Shaping an antibody against a bacterial TUDOR domain protein

The target was the hypervirulence associated protein TUDOR domain-containing protein from a Bacteroidota bacterium: MSKLKKGDFVKWLFGDSPKYQIIATKEEPHVTEEGEHIKVEEGHDFLIVQTPIEDGKFGGFQHVPAQHLEYIN

The starting design was an antibody Fv: VH: QVQLVQSGAEVKKPGASVKVSCKASGYTFSKYAITWVRQAPGQGLEWMGWILPRRSLTNYAQRLQGRVTMTTDTSTSTAYMELRSLRSDDTAVYYCARLVSDPNNPQSFSMDPWGQGTLVTVSS VL: DIQMTQSPSSLSASVGDRVTITCRASQSISNSLNWYQQKPGKAPKLLISAASTLQSGVPSRFSGSGSGTDFTLTISSLQPDDFATYYCQQGNIEGATFGQGTKLEIK

Co-folded model of the target and the binder:
């Protein structure tokens, strides 16, 4: 079981990463304001979005594997 | 000031292996992936894969999977690319380059700087 | 795999001409598109990242535009130093691909 969960803040391991938040896992899809379920793509573990989250702008979200992330408090 | 310096040209026979080195300076080696790109004579650029030194994470081009190994030595800030079971169509200039992310889209990378290239010739 | 198709494959032009090179991705890559210049015997040089960001030291006559699938590199007034091969490249961390190249020759 991954220690990372929906709501956690993370960074990419590559370069100088901004702060991201996990908004979906394989078990918990992201649900849009319109009620659509956005599933994490096969081969990935999480959906992340750059923080701060601007007013429902999840169109910039990214599918990522757990191994590319590191938890931040 | 960022610089990548590669090992010298090599001549190999079919079936052999080659290991090309890429020594980095002027930046924090462990934070940035090194990508490898090759170019056969008169041909375009072919992406081979990358390695991130921090966790030794790798991603190889599918058509090279099983024949290529990328490694790093963080104590010398050096990346290595080994290609096994060489064939004549592996004759190419092999480049290393640093991957630099877009701060607004971290899954988007460009390659800067590049090493000077290493010619590997495979002939029978 | 995302395929990158450049057009034209080669092009002859005169000093002072406006030159346009296009690059099409087989599926959307947002703005994750880079342009490189390569001269014979030399490593590629990054000109433009993120579709439109001009790199330090690159002359302002170079510009890039586009997003999604269709991208353009423009040289507003061609100079002798610009005769080279140009490559587009999609910059996705999970697998980069290059266009086949556009050779720009003196007319």
């Amino acid at each position: 079981m991954s220690k990372l969960k929906k709501g956690d803040f993370v960074k990419w391991l590559f370069g100088d990463s901004p702060k991201y938040q996990i908004i979906a896992t394989k078990e918990e899809p992201h649900v849009t304001e319109e009620g659509e379920h956005i599933k994490v793509e096969e081969g990935h573990d999480f959906l992340i979005v750059q923080t701060p989250i601007e007013d429902g702008k999840f169109g910039g979200f990214q599918h990522v594997p757990a191994q590319h992330l590191e938890y931040i408090n | 000031q960022v610089q990548l310096v590669q090992s010298g040209a090599e001549v190999k026979k079919p079936g052999a292996s080659v290991k090309v080195s890429c020594k980095a300076s002027g930046y924090t080696f462990s934070k940035y992936a090194i990508t490898w790109v090759r170019q056969a004579p008169g041909q375009g650029l072919e992406w081979m894969g990358w390695i991130l030194p921090r966790r030794s994470l790798t991603n190889y081009a599918q058509r090279l999977q099983g024949r290529v190994t990328m490694t790093t030595d963080t104590s010398t800030s050096t990346a290595y690319m080994e290609l096994r079971s060489l064939r004549s169509d592996d004759t190419a200039v092999y480049y290393c380059a640093r991957l630099v992310s877009d701060p607004n889209n971290p899954q988007s990378f460009s390659m800067d700087p590049w090493g000077q290239g290493t010619l590997v010739t495979v002939s029978s | 795999d995302i395929q990158m198709t450049q057009s034209p494959s080669s092009l002859s032009a005169s000093v002072g001409d406006r030159v346009t090179i296009t690059c099409r991705a087989s599926q959307s890559i947002s703005n994750s598109l880079n342009w490189y210049q390569q001269k014979p015997g030399k490593a590629p040089k990054l000109l433009i990242s993120a579709a439109s960001t001009l790199q330090s030291g690159v002359p302002s006559r170079f510009s890039g535009s586009g997003s999604g699938t269709d991208f353009t590199l423009t040289i507003s007034s061609l100079q002798p130093d610009d005769f080279a091969t140009y490559y587009c490249q999609q910059g996705n961390i999970e697998g980069a691909t290059f266009g086949q190249g556009t050779k720009l020759e003196i007319k």

The site spanned the target's W12 to D16, Y20, E41 to H44, I48, Q62 to P65, Q67, H68 and E70, a mix of aromatic, aliphatic and polar groups with an acidic lean. Numbering runs sequentially along each chain, without an antibody scheme. Every structure and outcome here was computed, and none was confirmed by experiment.

We begin with a design that had no reliable placement on the target. Adding heavy-chain K31N, Y32N and R54F was predicted to make binding weaker. The variant could not be placed either, so contacts offered no explanation, although it had shed two positive charges that might suit an acidic surface.

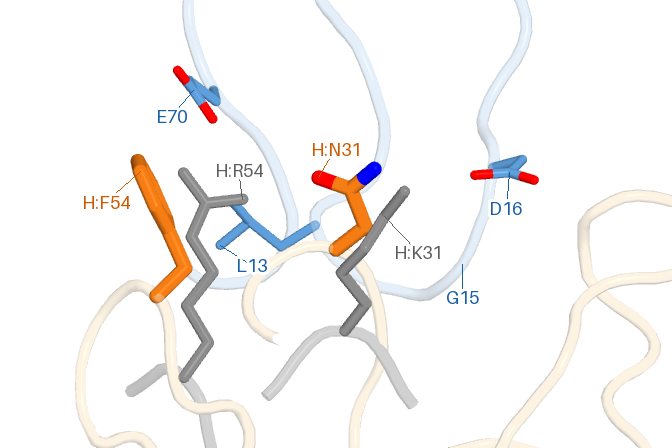
Heavy-chain K31N and R54F near target L13, G15, D16 and E70, with old side chains gray, new ones orange and target residues blue. Throughout, dashed lines are the polar contacts of just the one model drawn; the description keeps to bonds found in a majority of the models.

Heavy-chain L99A, N105Y and P106I, with light-chain N92F, were expected to raise affinity. A pose now emerged. In the third heavy-chain loop, CDR-H3, Y105 and I106 made backbone hydrogen bonds to target Q62, and I106 also bonded to target W12 and lay against W12, Q62 and V64. Replacing proline frees a backbone NH, and isoleucine suits a greasy patch, so that mutation plausibly helped, though it was not tested alone. Heavy-chain A99 and light-chain F92 made no lasting contact. All four mutations entered the working design.

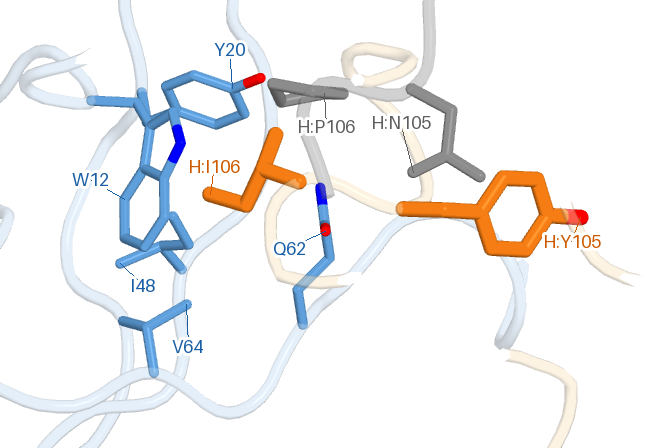
Heavy-chain P106I and N105Y with target W12, Y20, I48, Q62 and V64.

With heavy-chain L52F, P103S, N104D and F109L, predicted affinity came out lower. Heavy-chain L52 had rested on target L13 and F14, F109 on W12 and F14, and P103 on P18, while N104 only grazed the surface. The variant had no dependable pose, perhaps because two hydrophobic contacts were reshaped just as the loop lost a stiffening proline.

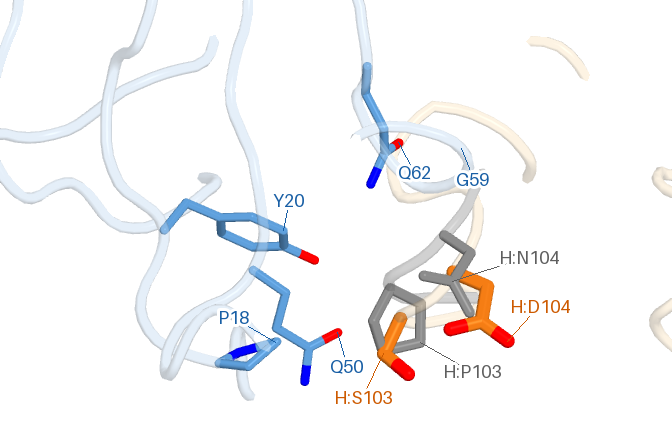
Heavy-chain P103S and N104D with target P18, Y20, Q50 and Q62.

The next step, heavy-chain P103H and I106V with light-chain I93H, was modelled as probably looser than the working design. The heavy-chain isoleucine had covered target W12 and V64, and the light-chain one W12, F14 and H68. Valine is a carbon shorter and histidine more polar, so both patches may have been less well covered, but the variant could not be placed to check.

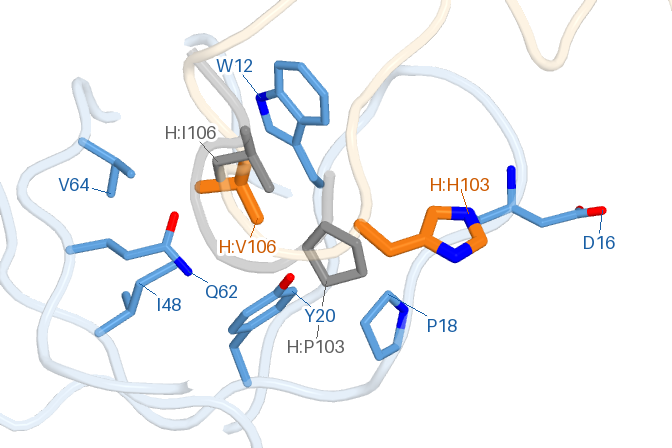
Heavy-chain I106V and P103H with target W12, P18, Y20, Q62 and V64.

Introducing heavy-chain L52V, R54K, S101Y and Y105F was predicted to make binding much weaker, and the pose dissolved. Heavy-chain R54 had bonded to the backbone of target L13 and paired with E70. Lysine keeps the charge but lacks arginine's broad fan of hydrogen-bond donors. Tyrosine may also have been too large where heavy-chain S101 just brushed target W12.

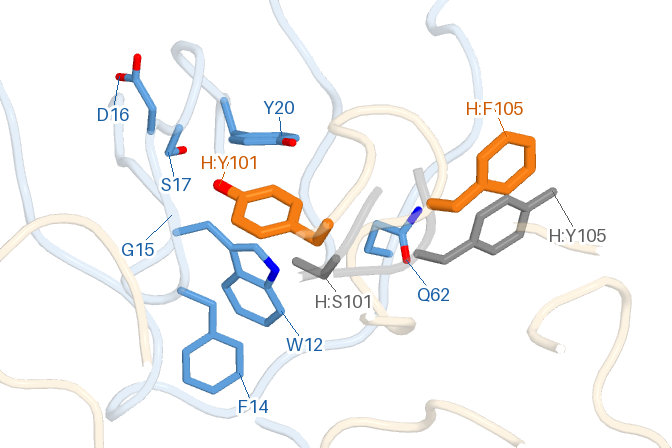
Heavy-chain S101Y and Y105F with target W12, F14, Y20 and Q62.

Heavy-chain Y32T, P103Q and I106Y were expected to lower affinity. Heavy-chain Y32 had lain over target G15 and D16, a reach that threonine would struggle to match. The other two mutations disturbed residues whose backbones bonded to target Q62. With no trustworthy pose, the blame could not be divided.

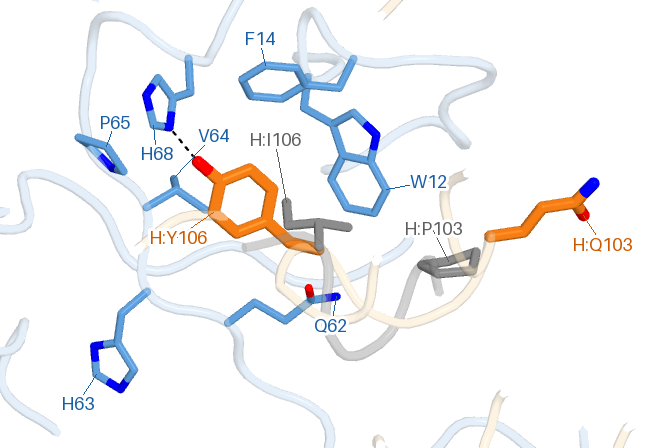
Heavy-chain I106Y and P103Q with target W12, F14, Q62 and V64.

Heavy-chain R54H, R55V and Q107Y seemed, in the prediction, to leave affinity far lower. Both arginines had formed salt bridges with target E70, and heavy-chain Q107 had bonded to target H44 and the backbone of H63. The variant found no settled position, which would fit the removal of so many polar anchors at once.

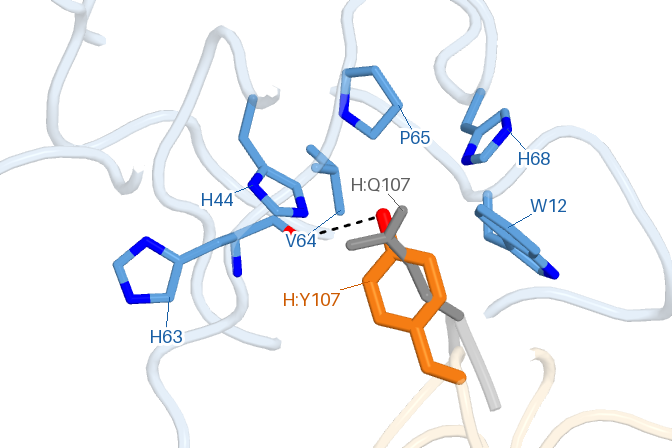
Heavy-chain Q107Y with target W12, H44, H63 and V64.

For heavy-chain L52P with light-chain I93V, the forecast was a looser complex, and no pose held. Both original residues had touched target F14. The replacements offered less hydrophobic surface, and proline may also have bent CDR-H2.

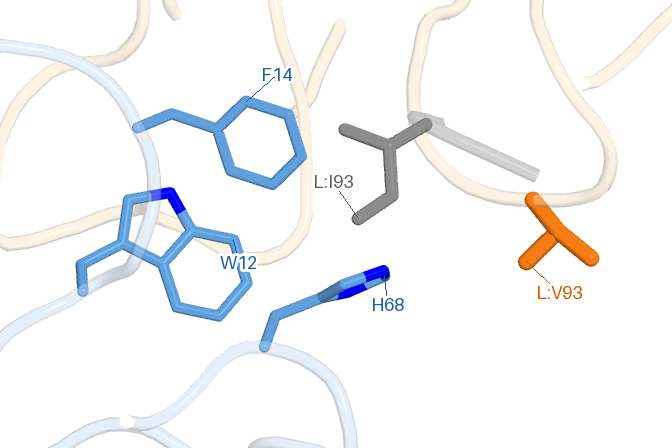
Light-chain I93V, laid onto the earlier design's pose, with target W12, F14 and H68.

Adding heavy-chain D102N and Q107S and light-chain A96F was predicted to make binding tighter. Serine kept the bond to the backbone of target H63 and settled against V64, giving up glutamine's contacts with W12 and H44. The other two positions made no persistent contact before or after, though D102N removed a negative charge from a binder facing an acidic site.

Around them, heavy-chain N104 gained a backbone bond to target Q62, heavy-chain F109 reached H68, and light-chain F92 reached E41. The salt bridge from heavy-chain R54 was among the contacts lost. A shorter side chain may have let the loop reseat, but the gain belonged to the trio, which was carried forward.

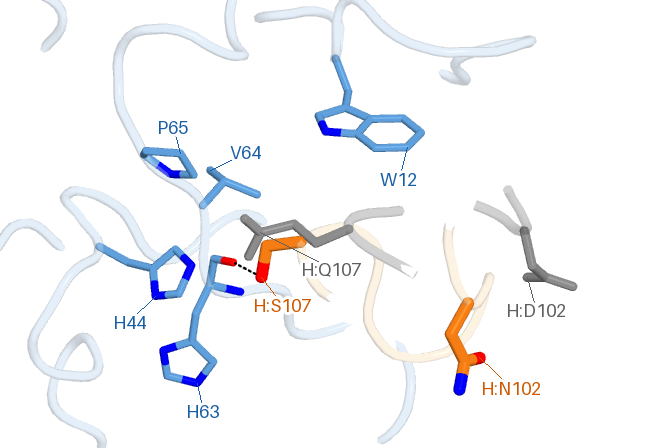
Heavy-chain Q107S and D102N with target W12, H44, H63 and V64.

Heavy-chain S107I with light-chain I93T was expected to lower affinity sharply. Isoleucine has no hydroxyl to offer the backbone of target H63, and threonine reduced the light-chain side chain that by now lay on target G43. Either might explain why the pose became uncertain.

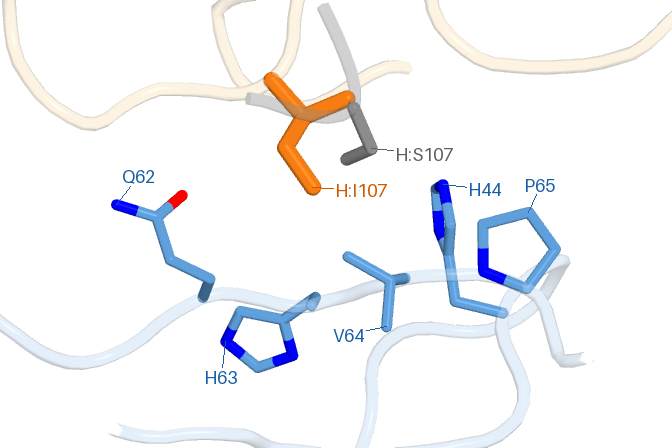
Heavy-chain S107I, laid onto the earlier design's pose, with target H44, H63 and V64.

After heavy-chain N104T and M111F, computed affinity was far higher. Threonine kept asparagine's backbone bond to target Q62, and neither residue at heavy-chain 111 held a contact with the target. Heavy-chain W50 gained target H68, while heavy-chain A33 lost F14. These small shifts did not explain so large a gain. Perhaps threonine, which favors an extended backbone, and phenylalanine at the loop's base steadied CDR-H3. Both joined the working design.

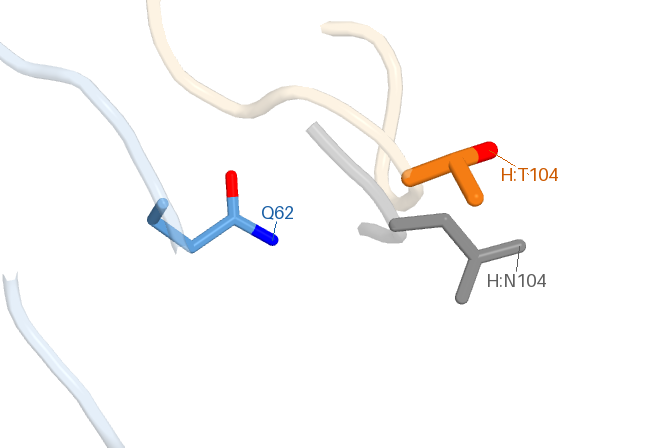
Heavy-chain N104T beside target Q62.

Heavy-chain Y105F and I106N with light-chain F92L and I93S were flagged as likely to be much looser in the model. Heavy-chain Y105 had been hydrogen-bonding to target E41, which phenylalanine's ring cannot do. Polar asparagine replaced an isoleucine nestled among target W12, Y20 and V64, and the light-chain residues over target H44 and G43 both shrank. No convincing pose remained.

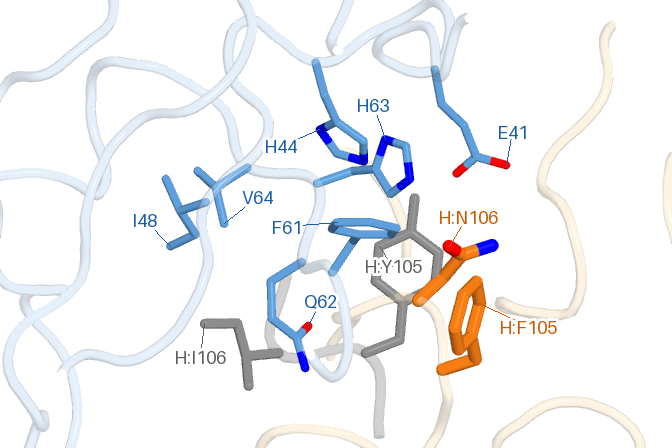
Heavy-chain I106N and Y105F, laid onto the earlier design's pose, with target E41, I48, Q62, H63 and V64.

Combining heavy-chain L52D with light-chain S30G and F92Y was predicted to make binding much weaker, and the placement was lost. Light-chain S30 had only skimmed target E41, and tyrosine retained the ring that had rested on target H44. The likeliest culprit was aspartate, a charge put where leucine had met the greasy target L13 and F14.

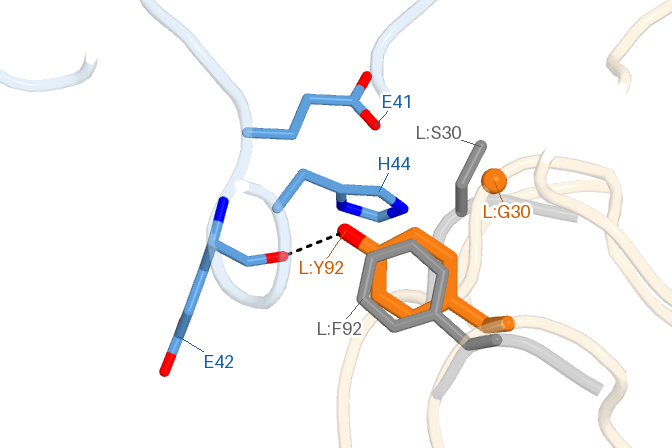
Light-chain F92Y and S30G with target E41, E42 and H44.

Heavy-chain R55Y and S107N were expected to lower affinity greatly, and here we still had a pose to read. Tyrosine traded the salt bridge with target E70 for a bond to K11 and contact with L13. Asparagine bonded to target H68, whereas serine had by now held both H44 and the H63 backbone. Heavy-chain Y105 also lost target E41 and H63, and I106 lost V64. The new contacts apparently did not repay the old.

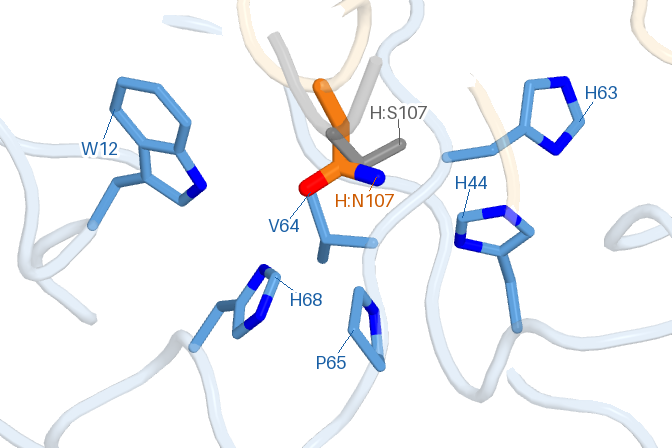
Heavy-chain S107N with target H44, H63, V64 and H68.

Heavy-chain S107G with light-chain S30Y, F92D and F96W left modelled affinity far lower. Glycine made a backbone bond to target Q62 but gave up serine's bonds to H44 and H63. Light-chain D92 hardly reached target H44 and brought a negative charge near an acidic loop, while light-chain Y30 and W96 found no steady partner. Heavy-chain K31, R54 and Y105 lost contacts too, suggesting a wider shift.

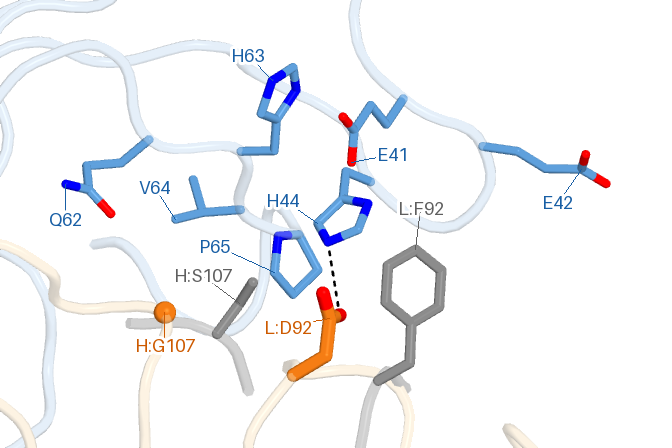
Heavy-chain S107G and light-chain F92D with target E41, H44, Q62 and H63.

The set of heavy-chain R54K, R55Y, S101N and I106F was predicted to be much looser than the working design, with no clear pose. The arginines had held the backbone of target L13 and G15 and the charge of E70. Heavy-chain S101 and I106 had both touched target W12, where larger replacements may have crowded the fit.

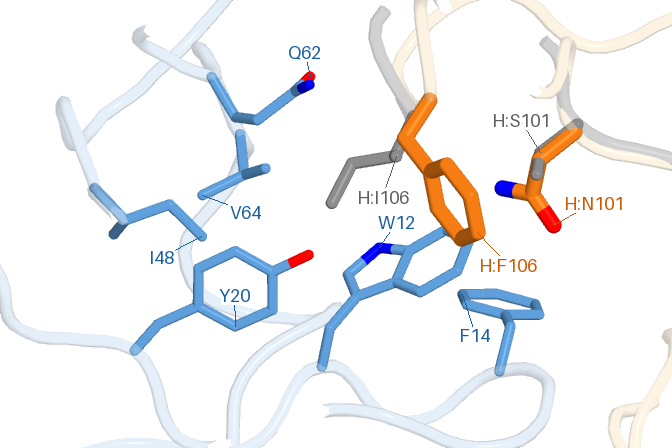
Heavy-chain I106F and S101N, laid onto the earlier design's pose, with target W12, Y20, Q62 and V64.

Adding heavy-chain R54K and S107Y and light-chain F92R was forecast to make binding much weaker. Light-chain R92 did form a salt bridge with target E41, and heavy-chain Y107 spread over W12, H44 and P65. But serine's hydrogen bonds were gone, heavy-chain K54 no longer gripped the target backbone, and heavy-chain Y105 lost E41 and H63. An attractive new charge pair was evidently not enough.

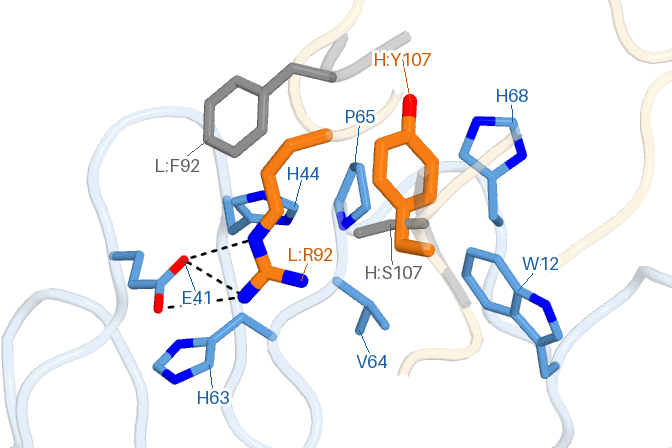
Heavy-chain S107Y and light-chain F92R with target W12, E41, H44 and P65.

Heavy-chain T104K with light-chain F92Y and E94G was expected to lower affinity steeply. Lysine preserved the backbone bond to target Q62, and light-chain Y92 added bonds to E41 and H44. However, glycine erased light-chain E94's bonds to target Q67 and H68, and heavy-chain Y105 again lost E41 and H63. The two tyrosines may have competed for the same glutamate.

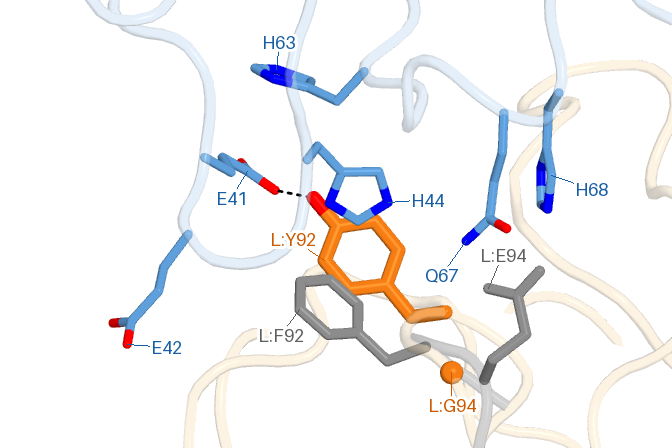
Light-chain F92Y and E94G with target E41, H44, Q67 and H68.

The best design overall therefore carried heavy-chain L99A, D102N, N104T, N105Y, P106I, Q107S and M111F, with light-chain N92F and A96F. It was predicted to bind far better than the start, with moderate confidence in its interface: VH: QVQLVQSGAEVKKPGASVKVSCKASGYTFSKYAITWVRQAPGQGLEWMGWILPRRSLTNYAQRLQGRVTMTTDTSTSTAYMELRSLRSDDTAVYYCARAVSNPTYISSFSFDPWGQGTLVTVSS VL: DIQMTQSPSSLSASVGDRVTITCRASQSISNSLNWYQQKPGKAPKLLISAASTLQSGVPSRFSGSGSGTDFTLTISSLQPDDFATYYCQQGFIEGFTFGQGTKLEIK

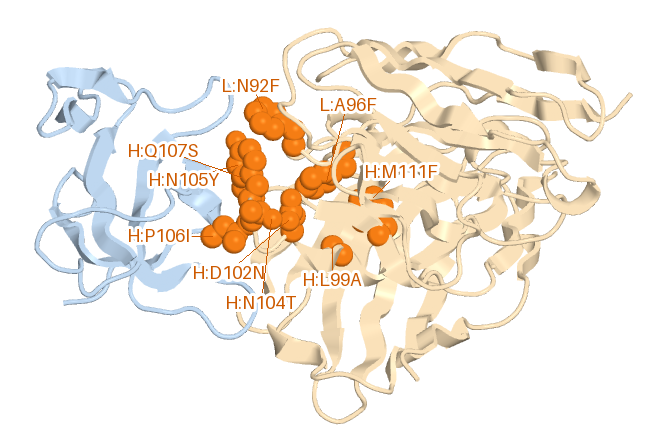
The final complex, with the target pale blue, the binder pale orange and side chains that differ from the start as orange spheres.

So what did this target want? Mutations always came in groups, so each preference is an inference. The predictions favored a CDR-H3 running along target Q62 to V64, with backbone bonds from heavy-chain T104 and I106. They favored a branched hydrophobic side chain, specifically isoleucine, at heavy-chain 106 against target W12, Y20 and V64, a tyrosine at 105 to reach E41, and serine at 107 to bond with H44 and H63. Heavy-chain W50, L52 and F109 supplied the nonpolar cover for target F14 and its neighbors.

At the rim, the predictions favored heavy-chain K31 opposite target D16, heavy-chain R54 on the backbone of L13 and G15, and heavy-chain R55 opposite E70. Light-chain F92 and I93 covered target H44 and G43, and light-chain E94 accepted bonds from Q67 and H68. The predictions disfavored variants that put polar groups on the hydrophobic patches, replaced the two arginines or the serine at heavy-chain 107, or won a new contact while pulling heavy-chain Y105 away from target E41.